Scientist: The surface our minibinder covers is a group of helices and an adjoining loop on a nucleotidyltransferase, with acidic side chains scattered among hydrophobic ones.

Target sequence: MQKDPEIYINDILFSIDLIEQYIDGLSFSQFENSFEEQDKILRRLEIIAEAAKKLPEDIRAQNDSIPWKSIIGLRNIITHEYDEVNLEEIWTIVSEHLPETKKQIEAMKSGLSQLT

Starting binder, 94 residues: SLTAEEKYKIYEKRAEKLKKKIKKKVEELEEDPDDDEVYDEAIKLNRKFRAQLRKGMEVLKKDPELILKLAREKGYDYLYRRFGISESQVRRLQ

Computed backbone of the complex, before any changes:
């Protein structure tokens, strides 16, 4: 039985909101020197990627302006951190890419509510 | 009781064992990227790996002489990549 896709959309948006709170007032230098800040952000990225993967494929296809492949591909960044810490890439994602992704997902959520 | 260096070595050894396990899971994912069970295992191992590194970092931050020794033996990049101890932090200890 397929779960309500809004559950996964809300998991993504909630995790982006938390990341925004974590990085508010935080410099890259502070981020790169804090294991705690890194771990909090990494955990939210895991949740975002998993929720995006669980979102029904037809809904992702209907909203193809959203970079789903890149969002789900966060799984690879997270699993590969053991080999090399790529703090600049993570910081770019959370500080430069996620704000636009948030807007796109909010618009998608509003469209789903209007259709149902 | 264990010295700081002995604690650091335990955490580092555990981290290296976990890194080898994660590498194998990542190689399995390269063969089957949609294998969610292998992905979940890799994520759990990554969490354990970072927990060991965090414990090592906590030991090192309380022992400036050990940090300086490791900087000489393994370099600044090792301390930064493994334990999040930046070159500027190490230089302030000197």
């Amino acid at each position: 039985m397929q779960k309500d896709p809004e559950i996964y959309i809300n998991d993504i948006l909630f995790s982006i909101d938390l990341i925004e709170q974590y990085i508010d007032g935080l410099s890259f230098s502070q981020f790169e020197n804090s294991f705690e800040e890194q771990d909090k952000i990494l955990r939210r990225l895991e949740i975002i990627a998993e929720a995006a993967k669980k979102l029904p494929e037809d809904i992702r296809a209907q909203n193809d302006s959203i970079p789903w492949k890149s969002i789900i591909g966060l799984r690879n960044i997270i699993t590969h951190e053991y080999d090399e810490v790529n703090l600049e890439e993570i910081w770019t994602i959370v500080s430069e890419h996620l704000p636009e992704t948030k807007k796109q997902i909010e618009a998608m959520k509003s469209g789903l509510s209007q259709l149902t | 009781s264990l010295t700081a260096e002995e604690k650091y070595k335990i955490y580092e050894k555990r981290a290296e064992k976990l890194k080898k396990k994660i590498k194998k899971k990542v190689e399995e994912l390269e063969e089957d990227p949609d294998d969610d069970e292998v992905y979940d295992e890799a994520i759990k191992l990554n969490r354990k790996f970072r927990a060991q590194l965090r414990k090592g970092m906590e030991v090192l931050k309380k022992d400036p002489e050990l940090i300086l020794k490791l900087a000489r033996e393994k370099g600044y990049d090792y301390l930064y990549r493994r334990f999040g101890i930046s070159e500027s932090q190490v230089r302030r200890l000197q």

Colleague: The binder meets it mainly through helix 2, flanked by helices 1 and 4. Every structure, gain, loss and neutral result here is computed rather than measured.

Scientist: What do N46->M and R50->K do in helix 2?

Colleague: The mutant ranks lower. N46 hydrogen-bonds to the backbone of target T79, while R50 touches target F35 and L42, hydrogen-bonds to Q38 and pairs with D39 and E81. The mutant cannot be placed reliably, so its contacts are unknown.

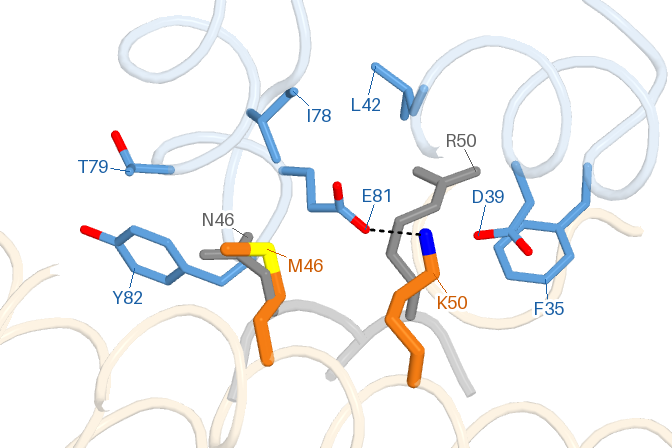
N46->M and R50->K near target D39, L42 and T79, with old side chains gray, new ones orange and target residues blue. Throughout, dashed lines are the polar contacts of just the one model drawn; the text goes by what most predictions agree on, which may be fewer bonds.

Scientist: And I22->F in helix 1?

Colleague: It is expected to hurt. I22 rests against target Y82. A rigid ring may fit poorly there, though the mutant's position is too uncertain to tell.

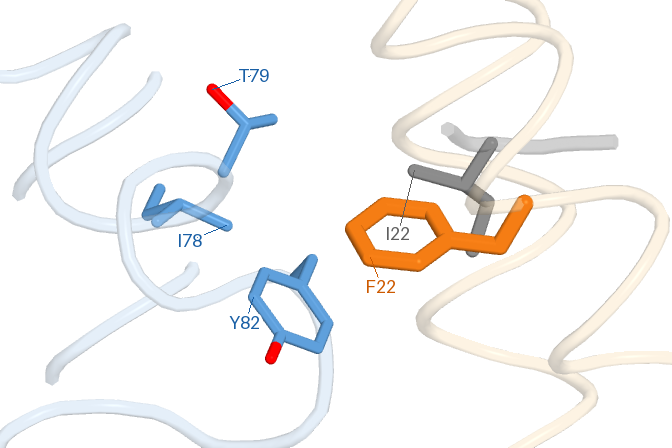
I22->F beside target I78, T79 and Y82.

Scientist: What about D36->S with R50->V?

Colleague: The modelled interaction gets much weaker. Serine cannot reproduce D36's salt bridges to target K53 and R75, nor valine R50's polar network. No dependable arrangement emerges, and either mutation could be responsible.

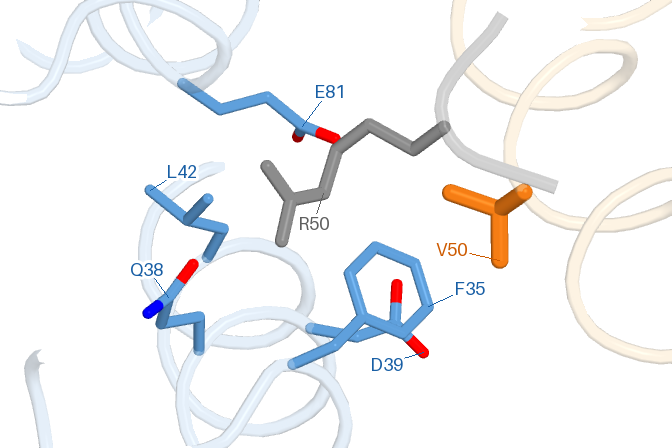
R50->V among target F35, Q38, D39 and E81.

Scientist: How does the loop mutation G84->K fare?

Colleague: The ranking hardly moves, so the starting design stays the current lead. Glycine grazes target E32, N33 and F35; lysine lies against N33 and F35 without evident benefit.

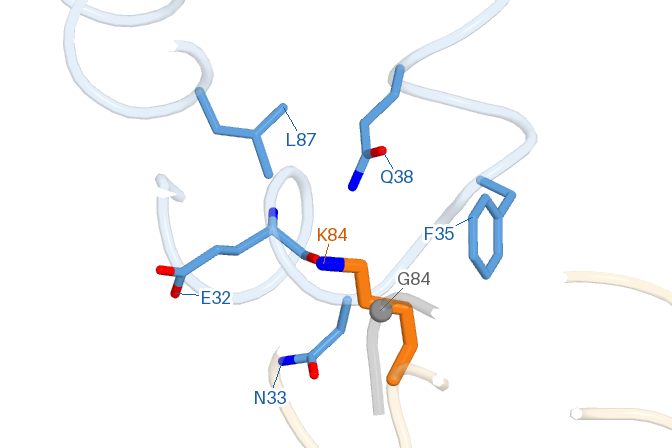
G84->K near target E32, N33 and F35.

Scientist: What happens with R47->F in helix 2?

Colleague: The modelled interface improves, making this the current lead. Arginine pairs with target E46 but sits near the target's positive R43. Phenylalanine settles against target D39, L42 and R43, plausibly relieving repulsion while covering the carbon portions of those side chains. Nearby, binder N46 now hydrogen-bonds to the backbone of target I78.

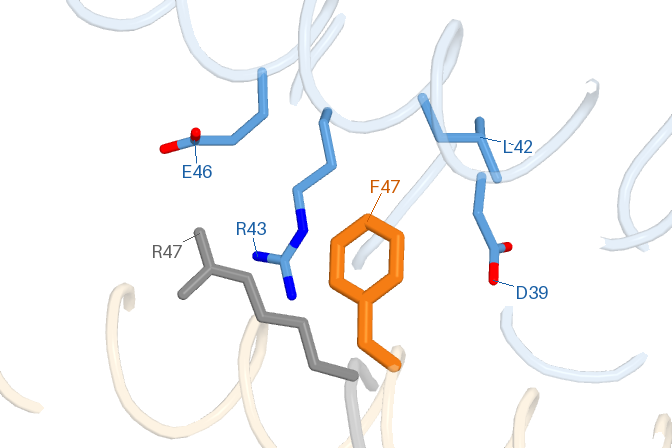
R47->F with target D39, L42, R43 and E46.

Scientist: And I43->V with N46->V, on the same helix?

Colleague: This mutant ranks higher, and both valines carry forward. Position 43 keeps target E46 but lets go of I78 and T79. Position 46 loses its backbone hydrogen bond while still touching target I78 and Y82. A compact nonpolar group may suit those neighbors, though neither mutation is tested alone.

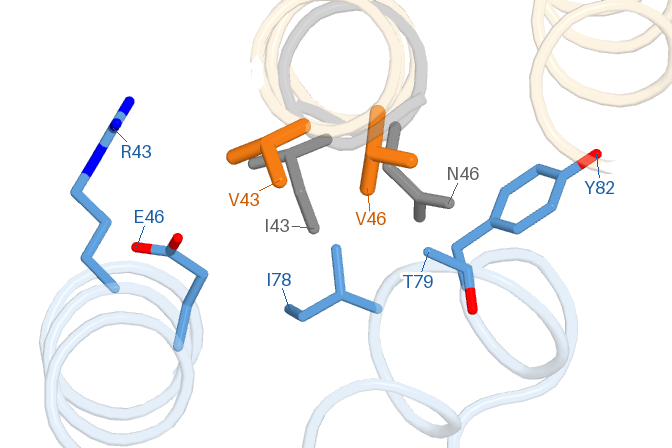
I43->V and N46->V near target E46, I78 and Y82.

Scientist: What about V46->R and F47->Y?

Colleague: Predicted binding is far weaker. R46 gains hydrogen bonds to the backbones of target I78 and E81 but leaves Y82. Y47 bonds to target R43's backbone, yet both it and binder R50 lose target L42. The new bonds may not repay the cost of burying polar groups and disturbing the packing.

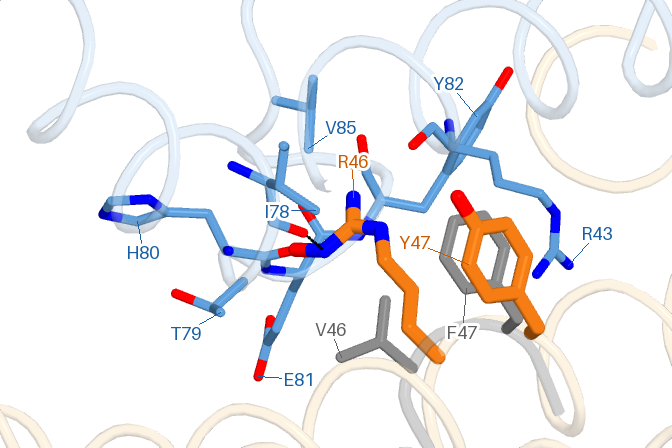
V46->R and F47->Y among target R43, I78, E81 and Y82.

Scientist: And V46->F with F47->K?

Colleague: The modelled interface deteriorates. F46 reaches beyond target I78 and Y82 to L42 and V85, but K47 holds none of the old ring's contacts, and binder F49 loses target Y82. Losing the ring at 47 or crowding at 46 could explain it.

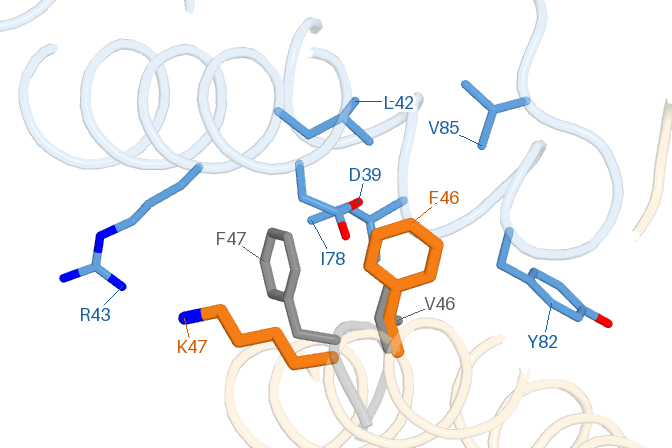
V46->F and F47->K near target L42, R43, I78 and Y82.

Scientist: What comes of R50->K with G84->N?

Colleague: That pair ranks far lower. Lysine keeps the salt bridge to target D39 and reaches Y82, but abandons F35, Q38 and L42. N84 adds hydrogen bonds to the target backbone at E32, S34 and F35. Charge alone seems not to replace arginine's broad, flat tip, although N84 may share the blame.

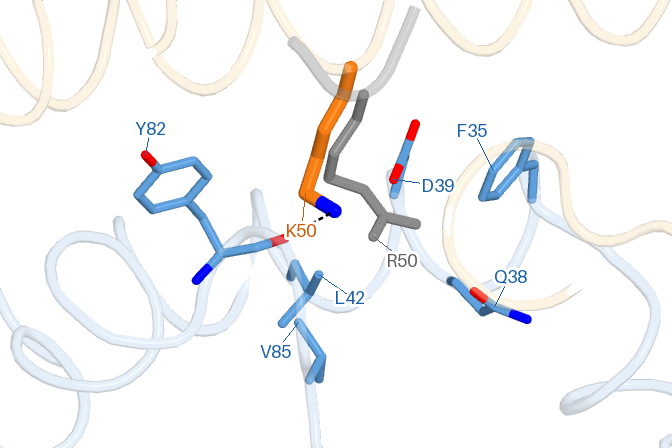
R50->K with target F35, Q38, D39 and Y82.

Scientist: How about E30->D in helix 1 and M57->F in helix 2?

Colleague: The modelled interaction gets stronger, and this becomes the current lead. E30 only brushes target H80, whereas the shorter aspartate hydrogen-bonds to it. F57 keeps methionine's contact with target F35 and adds N33. The hydrogen bond, the aromatic packing or both may contribute.

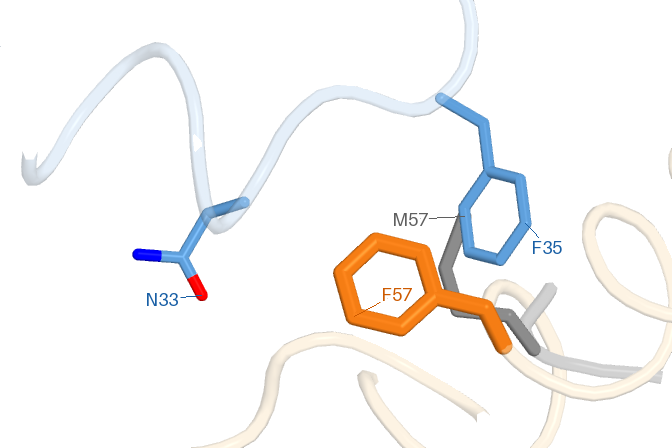
M57->F beside target N33 and F35.

Scientist: What do K21->E and Q52->E do?

Colleague: Predicted binding is essentially unchanged, and neither is kept. These positions, in helices 1 and 2, make no lasting target contact before or after, which probably explains their tolerance.

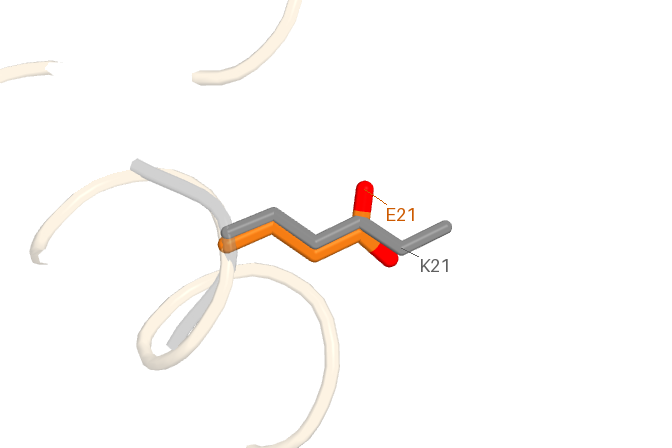
K21->E, with no target residue close enough to draw.

Scientist: And D34->T, in the loop between those helices?

Colleague: It ranks lower. The salt bridge to target K53 disappears, as does binder P33's backbone hydrogen bond to target R75. The aspartate may anchor this loop in a way neutral threonine cannot.

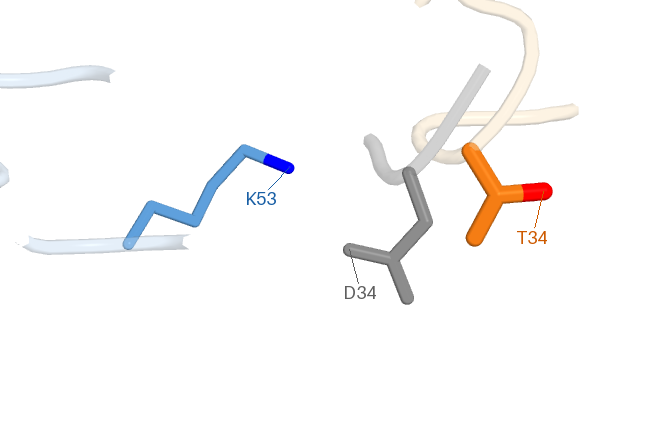
D34->T near target K53.

Scientist: What about D34->I with F47->M?

Colleague: Together they are expected to hurt badly. Isoleucine merely skims target K53, and binder P33 again loses its hydrogen bond. Methionine fails to hold the ring's place against target D39, L42 and R43, suggesting that shape matters there as well as hydrophobicity.

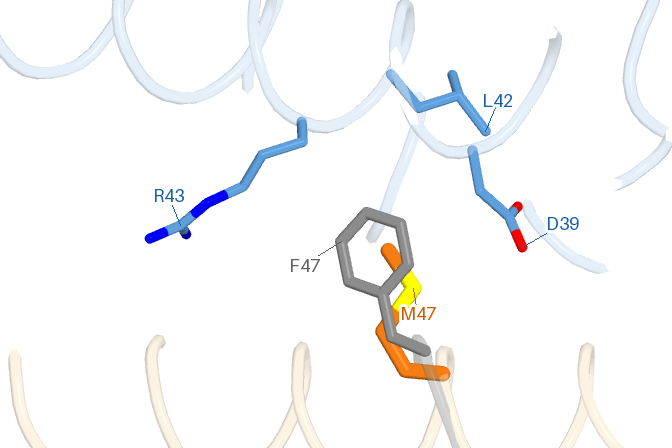
F47->M with target D39, L42 and R43.

Scientist: And R54->I in helix 2 with Y80->L in helix 4?

Colleague: The modelled interface deteriorates sharply. I54 touches target F35 and D39 but forfeits the salt bridge to E36. L80, lacking a hydroxyl, loses tyrosine's hydrogen bonds to target E32 and E88. Binder F57 also leaves target N33 and F35, so this whole edge may loosen.

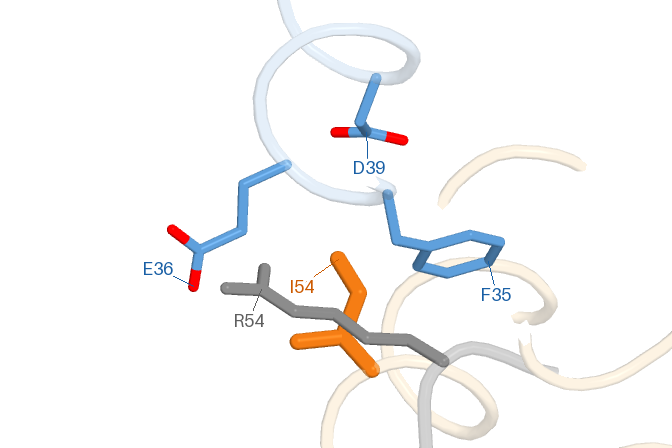
R54->I near target F35, E36 and D39.

Scientist: How do D30->A and F49->W fare?

Colleague: The mutant is predicted to bind more weakly. Alanine gives up the hydrogen bond to target H80, while tryptophan on helix 2 touches target Y82 and D83 just as phenylalanine does. The missing bond is a plausible cause, but so is the extra bulk.

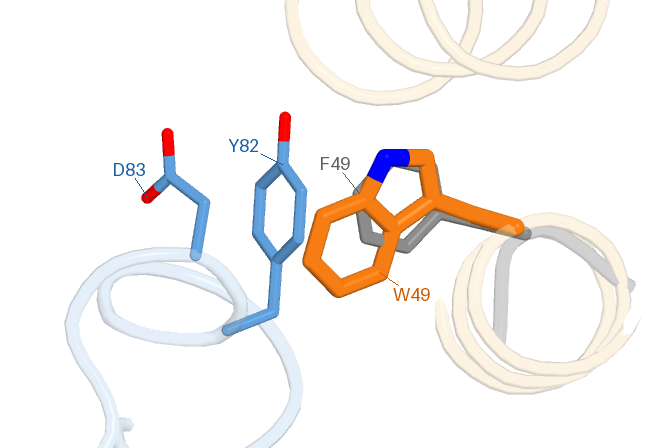
F49->W beside target Y82 and D83.

Scientist: What about K19->L in helix 1?

Colleague: The modelled interaction weakens. Leucine preserves the packing against target Y82 and D83 but cannot form lysine's salt bridge with D83, which suggests the charge matters.

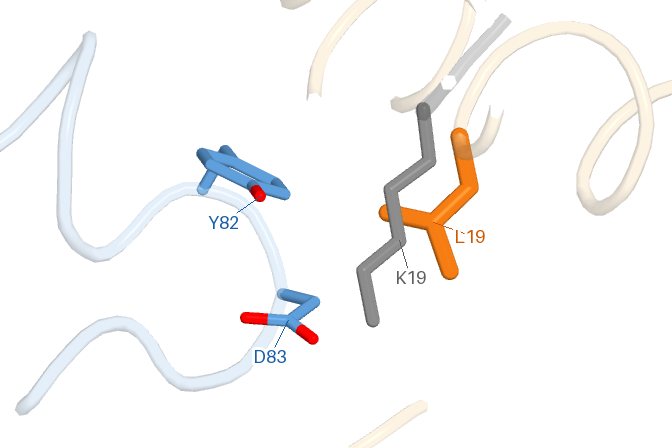
K19->L beside target Y82 and D83.

Scientist: And F47->A with R81->K?

Colleague: This ranks much lower. Alanine no longer reaches target D39, L42 and R43. K81, in helix 4, stays against target E84 and gains a salt bridge to it, so the missing ring is the likelier cause, though the mutations come together.

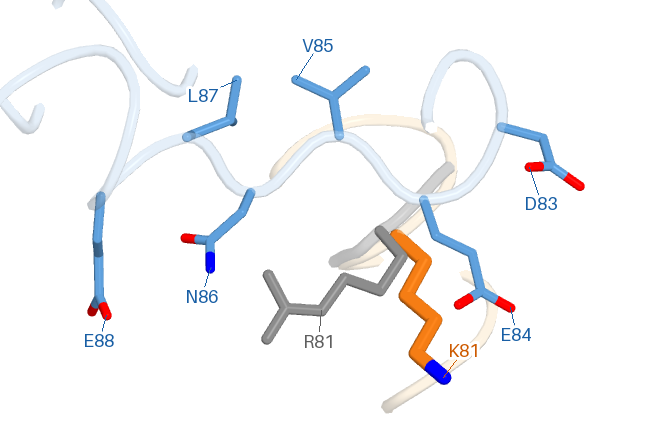
R81->K near target D83, E84 and V85.

Scientist: Which design is best overall?

Colleague: The one carrying E30->D, I43->V, N46->V, R47->F and M57->F. It ranks far higher than the start, with a confidently predicted interface.

Its sequence: SLTAEEKYKIYEKRAEKLKKKIKKKVEELDEDPDDDEVYDEAVKLVFKFRAQLRKGFEVLKKDPELILKLAREKGYDYLYRRFGISESQVRRLQ

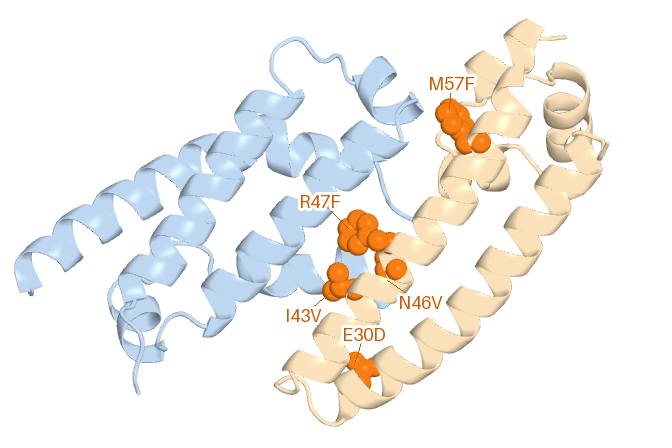
The final complex, with the target pale blue, the binder pale orange and side chains that differ from the start as orange spheres.

Scientist: So what does this target want from a binder?

Colleague: The predictions favor a nonpolar center on helix 2, most clearly phenylalanine at 47 against target D39, L42 and R43. Valines at 43 and 46 by target I78, and F57 on target F35, also appear suitable, though their support comes from paired mutations.

Around that center, they favor matched charges: binder K19 with target D83, and binder D34 with target K53. Paired mutations also point toward arginine at 50 for target Q38 and D39, arginine at 54 for target E36, aspartate at 30 for target H80, and tyrosine at 80 for target E32 and E88.

They disfavor removing those polar partners, replacing the phenylalanine at 47, or enlarging binder I22 to phenylalanine. Extra hydrogen bonds are not expected to help when they come at the expense of the central packing.